# A nanobody against a PD-(D/E)XK endonuclease-like domain

A tryptophan offers its broad indole ring from one strand of the target, a PD-(D/E)XK endonuclease-like domain-containing protein from Alphaproteobacteria. The binder facing it is a nanobody of 122 residues. All structures and binding effects here come from computation, not from measurement.

Target sequence: MAMPELAPVFSLSAMAEVSVAGAVDGAGVAGQIDRLLVDETKVIVADFKTGARPSVTPADYHRQMALYAALLEQIYPDREVVTWLVWTEDRSVEEIDRAARDAALAALAPG

Starting nanobody sequence: QVQLQESGGGLVQPGGSLTLSCAASGYTDDGDIIGWFRQAPGKENEGVAAIIWLGSFTTYADSVKGRFTISRDNAKDTVYLRMNSLKPEDTAIYYCASLHLADLLTGENIYWGQGTQVTVSS

Numbering runs sequentially along each chain and follows no antibody scheme. At the start, the binder's CDR2 loop rests on that tryptophan, W84, and on nearby strand residues. CDR3 reaches the target's F48 and R91, while several binder side chains gather around its F10. Each variant is built on the running best, the most favorable design so far, and compared with it.

## CDR2 and the target's strands

The first variant combines G35R, L54G, S98G and D103E, and the takeaway is that predicted binding deteriorates sharply. No reliable complex emerges, so the new contacts are unknown. Plausibly, glycine at binder position 54 gives up the leucine's packing on the target's W84 and V93, or arginine fits poorly near its F10. The starting design stays.

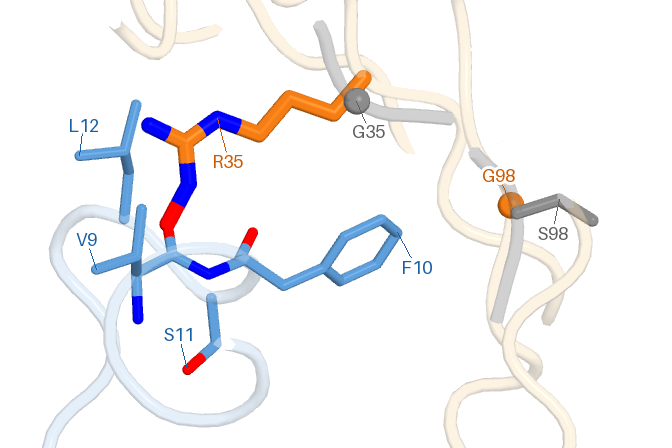
G35R and S98G near target residues V9 to L12, with old side chains in gray, new ones in orange and the target's residues in blue. Throughout, dashed lines are the polar contacts of just the one model drawn; a bond that most other predictions lack is treated as absent in the text.

Together, D29T, F57S, L105F and G107D greatly weaken predicted binding, again without a dependable model of the complex. The binder's F57 lies against the target's L37, V38, D39, K42 and I44, a surface that serine is too small to cover. That is a likely cost, though the other three substitutions may contribute.

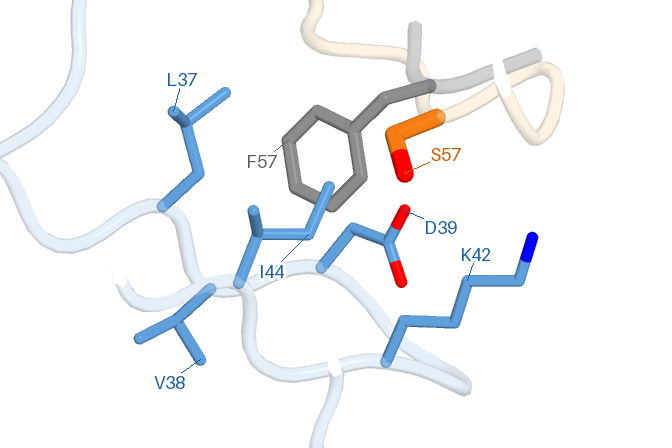
F57S with the target's L37, V38, D39, K42 and I44.

Following G55F in CDR2, predicted affinity increases relative to the running best. The glycine only grazes the target's K42, whereas the phenylalanine packs against L37, I44, A46 and W84. The backbone of the binder's S56 also gains a hydrogen bond to K42. Burying a ring among these hydrophobic strand residues apparently outweighs the loss of binder contacts from I52 and L101 to W84 and from A97 to F10. G55F is carried forward.

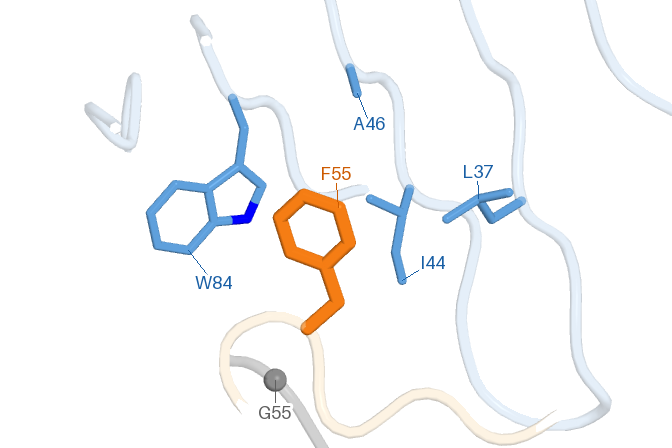
G55F with the target's L37, I44, A46 and W84.

Engineered into the running best, L54V, L99Q, D103E and I110V tighten predicted binding. In CDR2, V54 keeps the leucine's contacts with the target's W84 and V93, and in CDR3, E103 keeps the salt bridge to R91. Binder positions 99 and 110 leave the target's F10, with V110 now packing on L6. The nanobody settles differently, bringing its N45, A102 and W112 against the target's P4, T88 and M3, respectively. No single substitution can take the credit, and all four are kept.

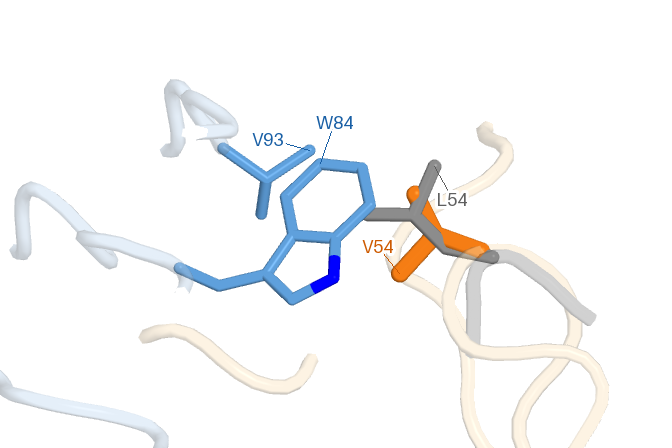
L54V with the target's W84 and V93.

## Around the target's F10 and T88

For A50L, S56Y, T59H and A102L together, the verdict is that computed binding deteriorates greatly. The binder's L50 and H59 engage the target's F10, and L102 extends the alanine's contacts to F48 and V86. But the nanobody shifts, position 56 loses its hydrogen bond to K42, and the binder's F55 and L104 lose A46 and F48, respectively. Larger side chains may be prying it from a better fit, and the variant is dropped.

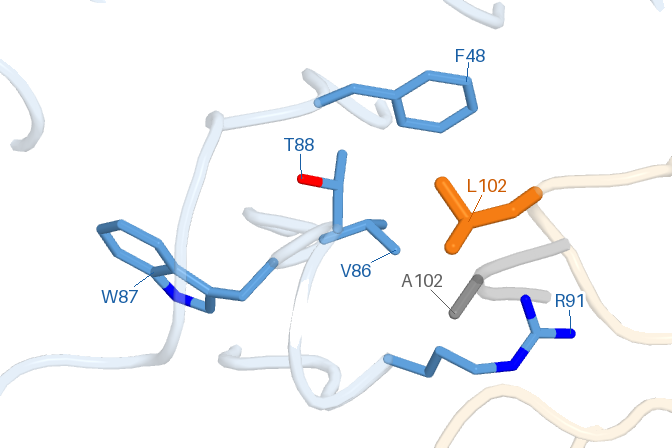
A102L with the target's F48, V86, W87, T88 and R91.

I33W, in CDR1, weakens predicted binding to the target. Isoleucine packs on the target's F10, and tryptophan reaches both F10 and L6. The added contact does not explain the decline, and isoleucine stays.

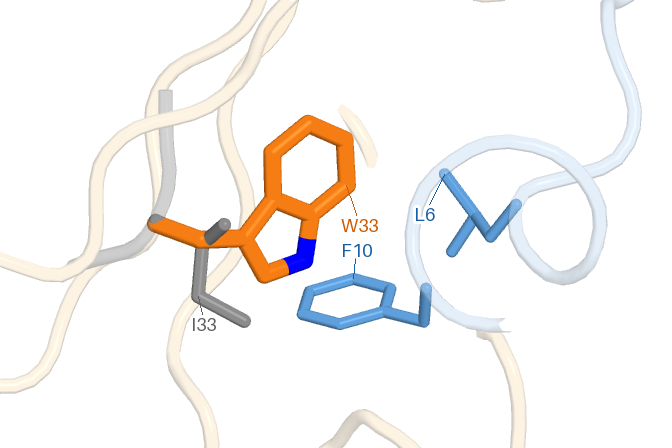
I33W with the target's L6 and F10.

With I33N, A50G, A97Y and A102S, expected affinity decreases against the running best. Binder position 33 trades the target's F10 for V9, Y97 lies along L6, A7 and P8, and S102 keeps the alanine's contacts with T88 and R91. Other binder residues also meet V9, while N45 leaves the target's P4. Putting polar groups where nonpolar ones packed may be costly, but the four effects cannot be separated. None is kept.

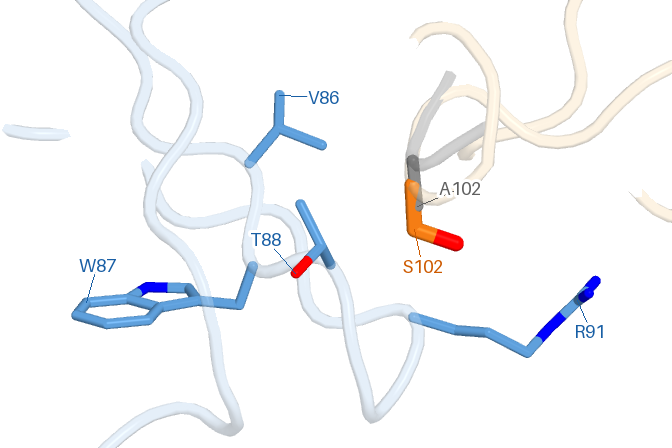
A102S with the target's V86, W87, T88 and R91.

## The surfaces at W84 and R91

Introduced into the running best, F55P loosens predicted binding. Proline touches the target's W84 and V93 but gives up L37, I44 and A46. The binder moves, and its V54 loses W84, although I52 gains it. Proline's compact ring probably cannot fill the space that phenylalanine occupies, so F55 remains.

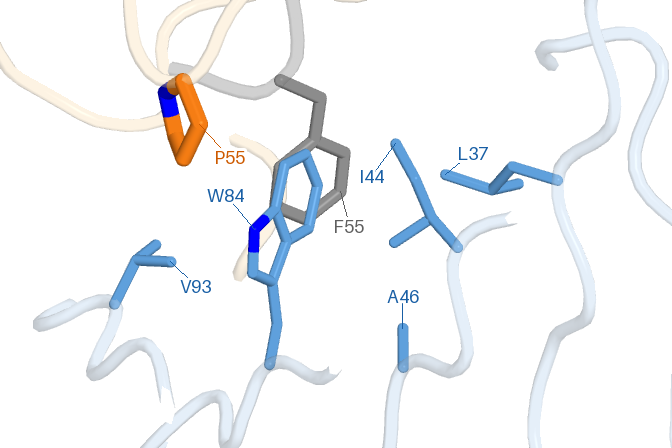
F55P with the target's L37, I44, A46, W84 and V93.

The CDR3 substitutions Q99I, H100D, L101Y and N109T give a clear result: predicted binding deteriorates severely. The complex cannot be modelled with confidence. Of the four original residues, only H100 packs firmly on the target, against R91. Aspartate might seem a natural partner for arginine, but it brings no rescue in this combination, which is discarded.

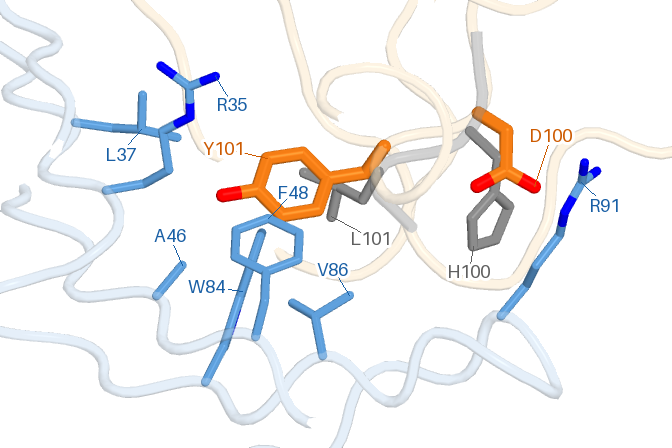
L101Y and H100D with target residues including F48, W84, V86 and R91.

H100Q alone greatly weakens predicted binding and leaves no trustworthy placement of the nanobody. Histidine's flat ring can lie against an arginine such as the target's R91, and may also help shape CDR3. Loss of that ring could explain both this variant and the preceding one. H100 is retained.

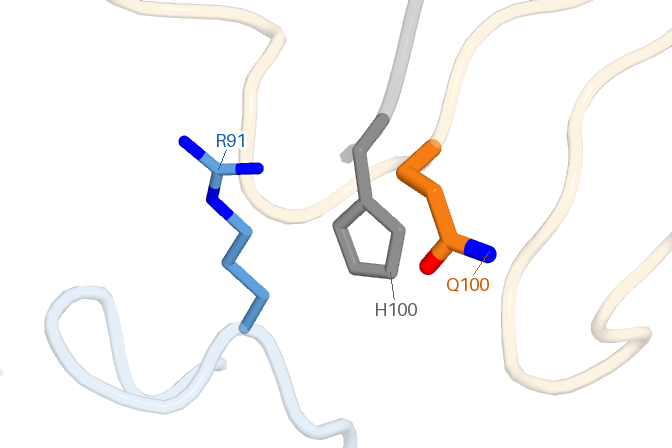
H100Q with the target's R91.

After W53P in CDR2, predicted affinity increases over the running best. Neither tryptophan nor proline makes lasting contact with the target, so the contacts offer no explanation. Proline restricts the backbone and may hold the neighboring binder residues V54 and F55 in a useful conformation. W53P joins the running best.

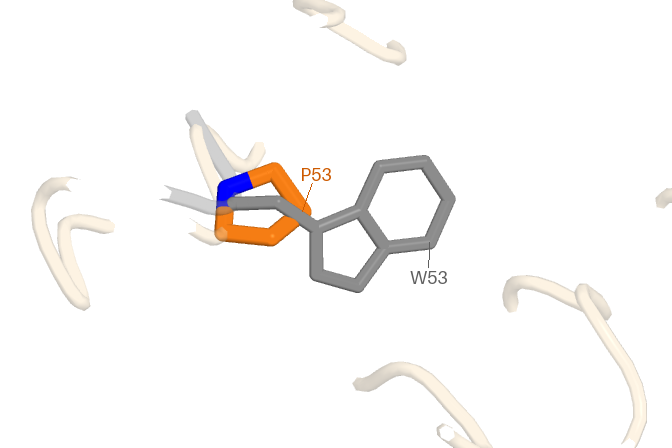
W53P, with no target residue close enough to be drawn.

## CDR3 against T88 and F48

Built into the running best, A102N loosens predicted binding drastically. Asparagine keeps the alanine's packing on the target's T88 and R91 and even adds a hydrogen bond to the backbone of T88. The size or desolvation cost of the amide may outweigh that bond. Alanine stays, and its advantage as a small, nonpolar residue would also fit the earlier variants containing leucine or serine here.

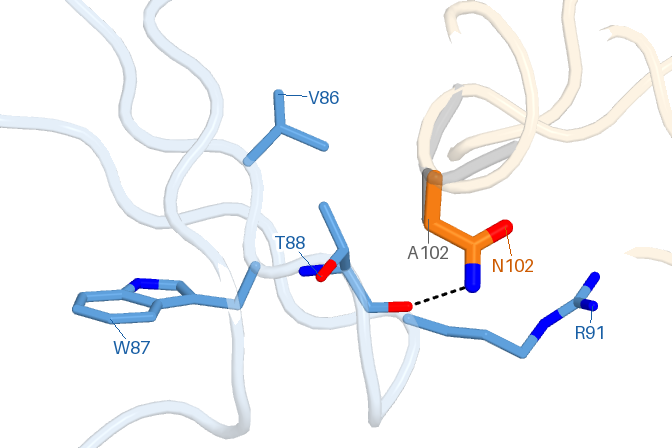
A102N with the target's V86, W87, T88 and R91.

The takeaway for L105I is that predicted binding holds about steady. Both residues pack on the target's F48, which seems to accept either branching pattern in an aliphatic side chain of this size. With no clear gain, the running best keeps leucine.

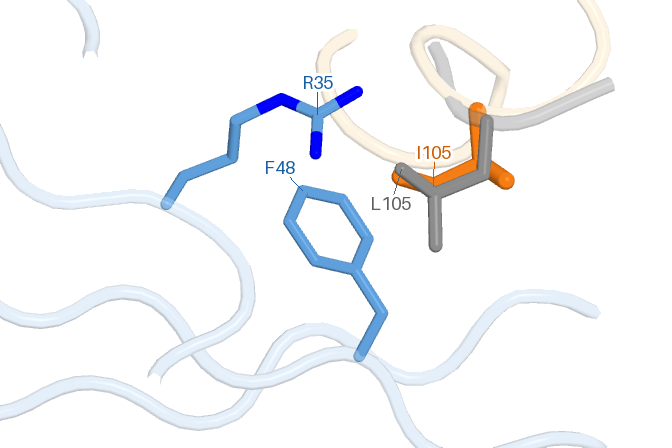
L105I with the target's R35 and F48.

## Across the CDR2 and CDR3 contacts

I33V, A50S, V54L and F55I together weaken predicted binding substantially. The binder shifts, with V33 meeting the target's V9 and F10 and S50 forming a hydrogen bond to S13. On the strands, position 54 loses V93, position 55 loses L37 and A46, and the binder's S56 no longer bonds to K42. The new contacts seem a poor exchange for this CDR2 grip, and the variant is set aside.

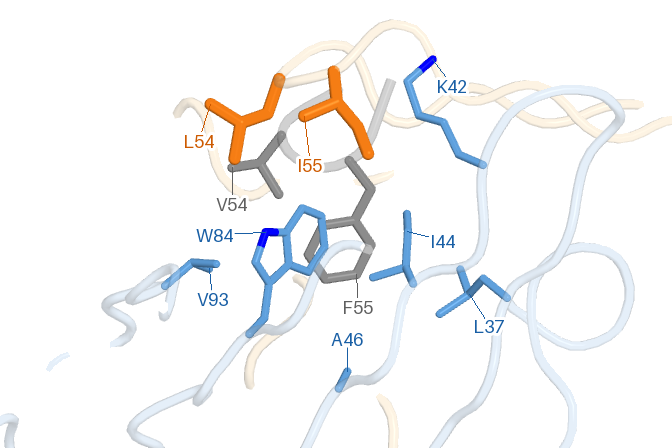
F55I and V54L with target residues including L37, I44, A46, W84 and V93.

Following A50Y, F57Y, E103T and L105T, computed affinity decreases steeply relative to the running best. The binder's Y50 reaches the target's F10 and S13, Y57 adds D39 to its contacts, and T105 still meets F48. However, T103 cannot form the salt bridge to R91, and the repositioned binder's A102 leaves T88. A new hydrogen bond from its N109 to R91 may be too little compensation. Nothing is carried forward.

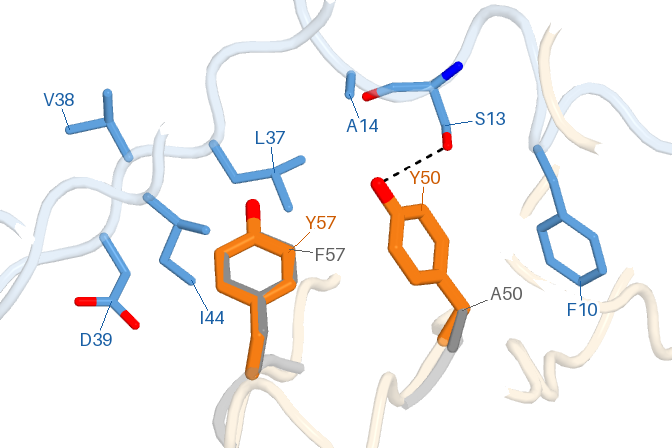
F57Y and A50Y with target residues including F10, S13, L37, D39 and I44.

Placed in the running best, I33K, F55Y, A102L and L104F loosen predicted binding severely, and no credible complex results. Tyrosine would bring a hydroxyl to the hydrophobic patch at the target's W84, while L102 and F104 add bulk near its T88 and F48. Any of these, or the new charge in CDR1, could be responsible. The running best stands.

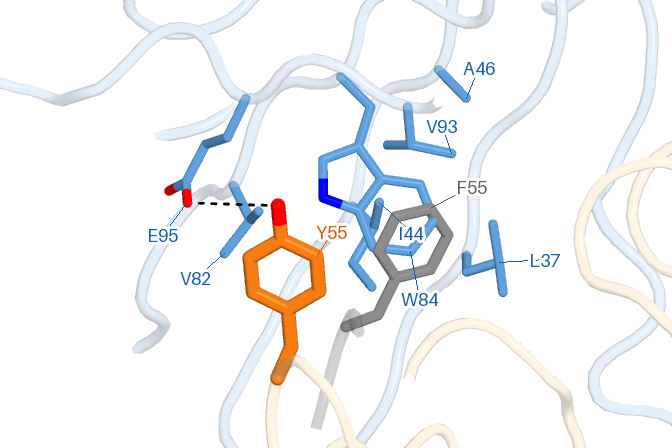
F55Y with target residues including L37, I44, A46 and W84.

F55P, now in a binder that carries P53, has a clear outcome: predicted binding deteriorates greatly. P55 contacts the target's V82 and W84 but again abandons L37, I44 and A46, and the binder's V54 loses both W84 and V93. This second background supports the inference that the patch needs phenylalanine's reach, and F55 is kept.

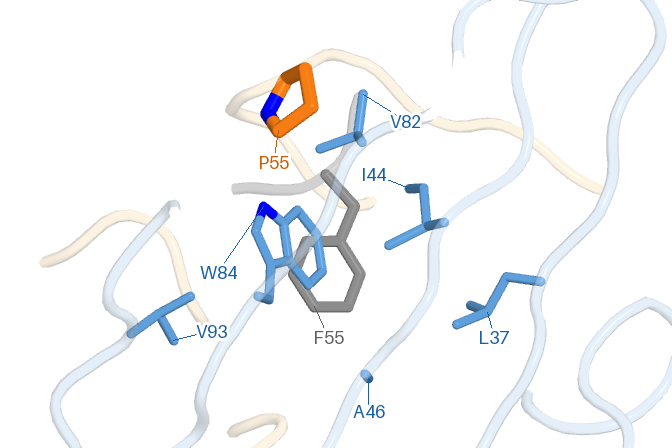
F55P with the target's L37, I44, A46, V82, W84 and V93.

L105W strongly weakens predicted binding. Tryptophan keeps the target's F48 and adds R35, but the binder's A102 loses T88 and its framework Y95 loses M1. Since isoleucine is tolerated here, the indole is probably too bulky to let the rest of the interface sit properly. Leucine stays.

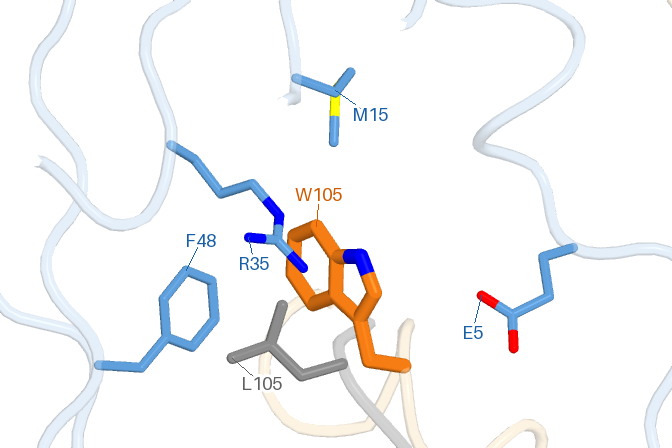
L105W with the target's E5, M15, R35 and F48.

## What the target asks of a binder

The best design overall carries W53P, L54V, G55F, L99Q, D103E and I110V. Its predicted binding is far better than that of the start, and its modelled interface is moderately confident.

Final nanobody sequence: QVQLQESGGGLVQPGGSLTLSCAASGYTDDGDIIGWFRQAPGKENEGVAAIIPVFSFTTYADSVKGRFTISRDNAKDTVYLRMNSLKPEDTAIYYCASQHLAELLTGENVYWGQGTQVTVSS

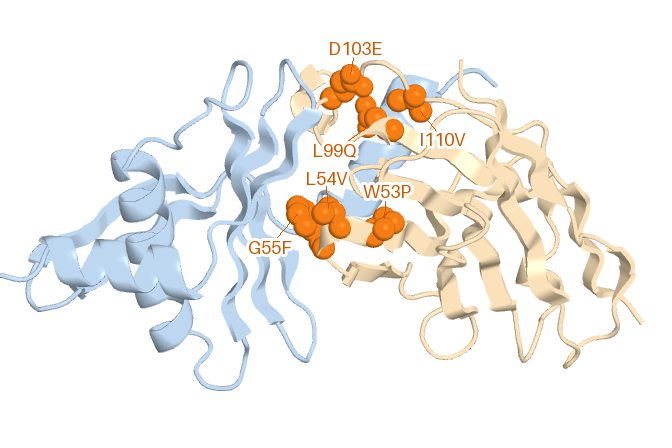
The final complex, with the target in pale blue, the binder in pale orange and the side chains that differ from the start as orange spheres.

The predictions favor hydrophobic CDR2 side chains across the target's strands. Phenylalanine at binder position 55 spans L37, I44, A46 and W84, flanked by V54 on W84 and V93 and by F57 on L37 and I44. The backbone of position 56 bonds to K42, and proline at 53 helps without touching the target.

In CDR3, they favor histidine at 100 and a small alanine at 102 against the target's R91, with an acidic residue at 103 supplying a salt bridge. The target's F48 is covered by leucine at 104 and leucine or isoleucine at 105. The binder's framework residues Y95 and W112 rest on the target's N-terminus.

The predictions disfavor proline at 55, glutamine at 100, asparagine at 102 and tryptophan at 33 or 105. Variants that build new contacts around the target's F10 also fare poorly. An extra contact or hydrogen bond is no guarantee of better predicted binding, especially when it comes at the expense of the fit around W84 and R91.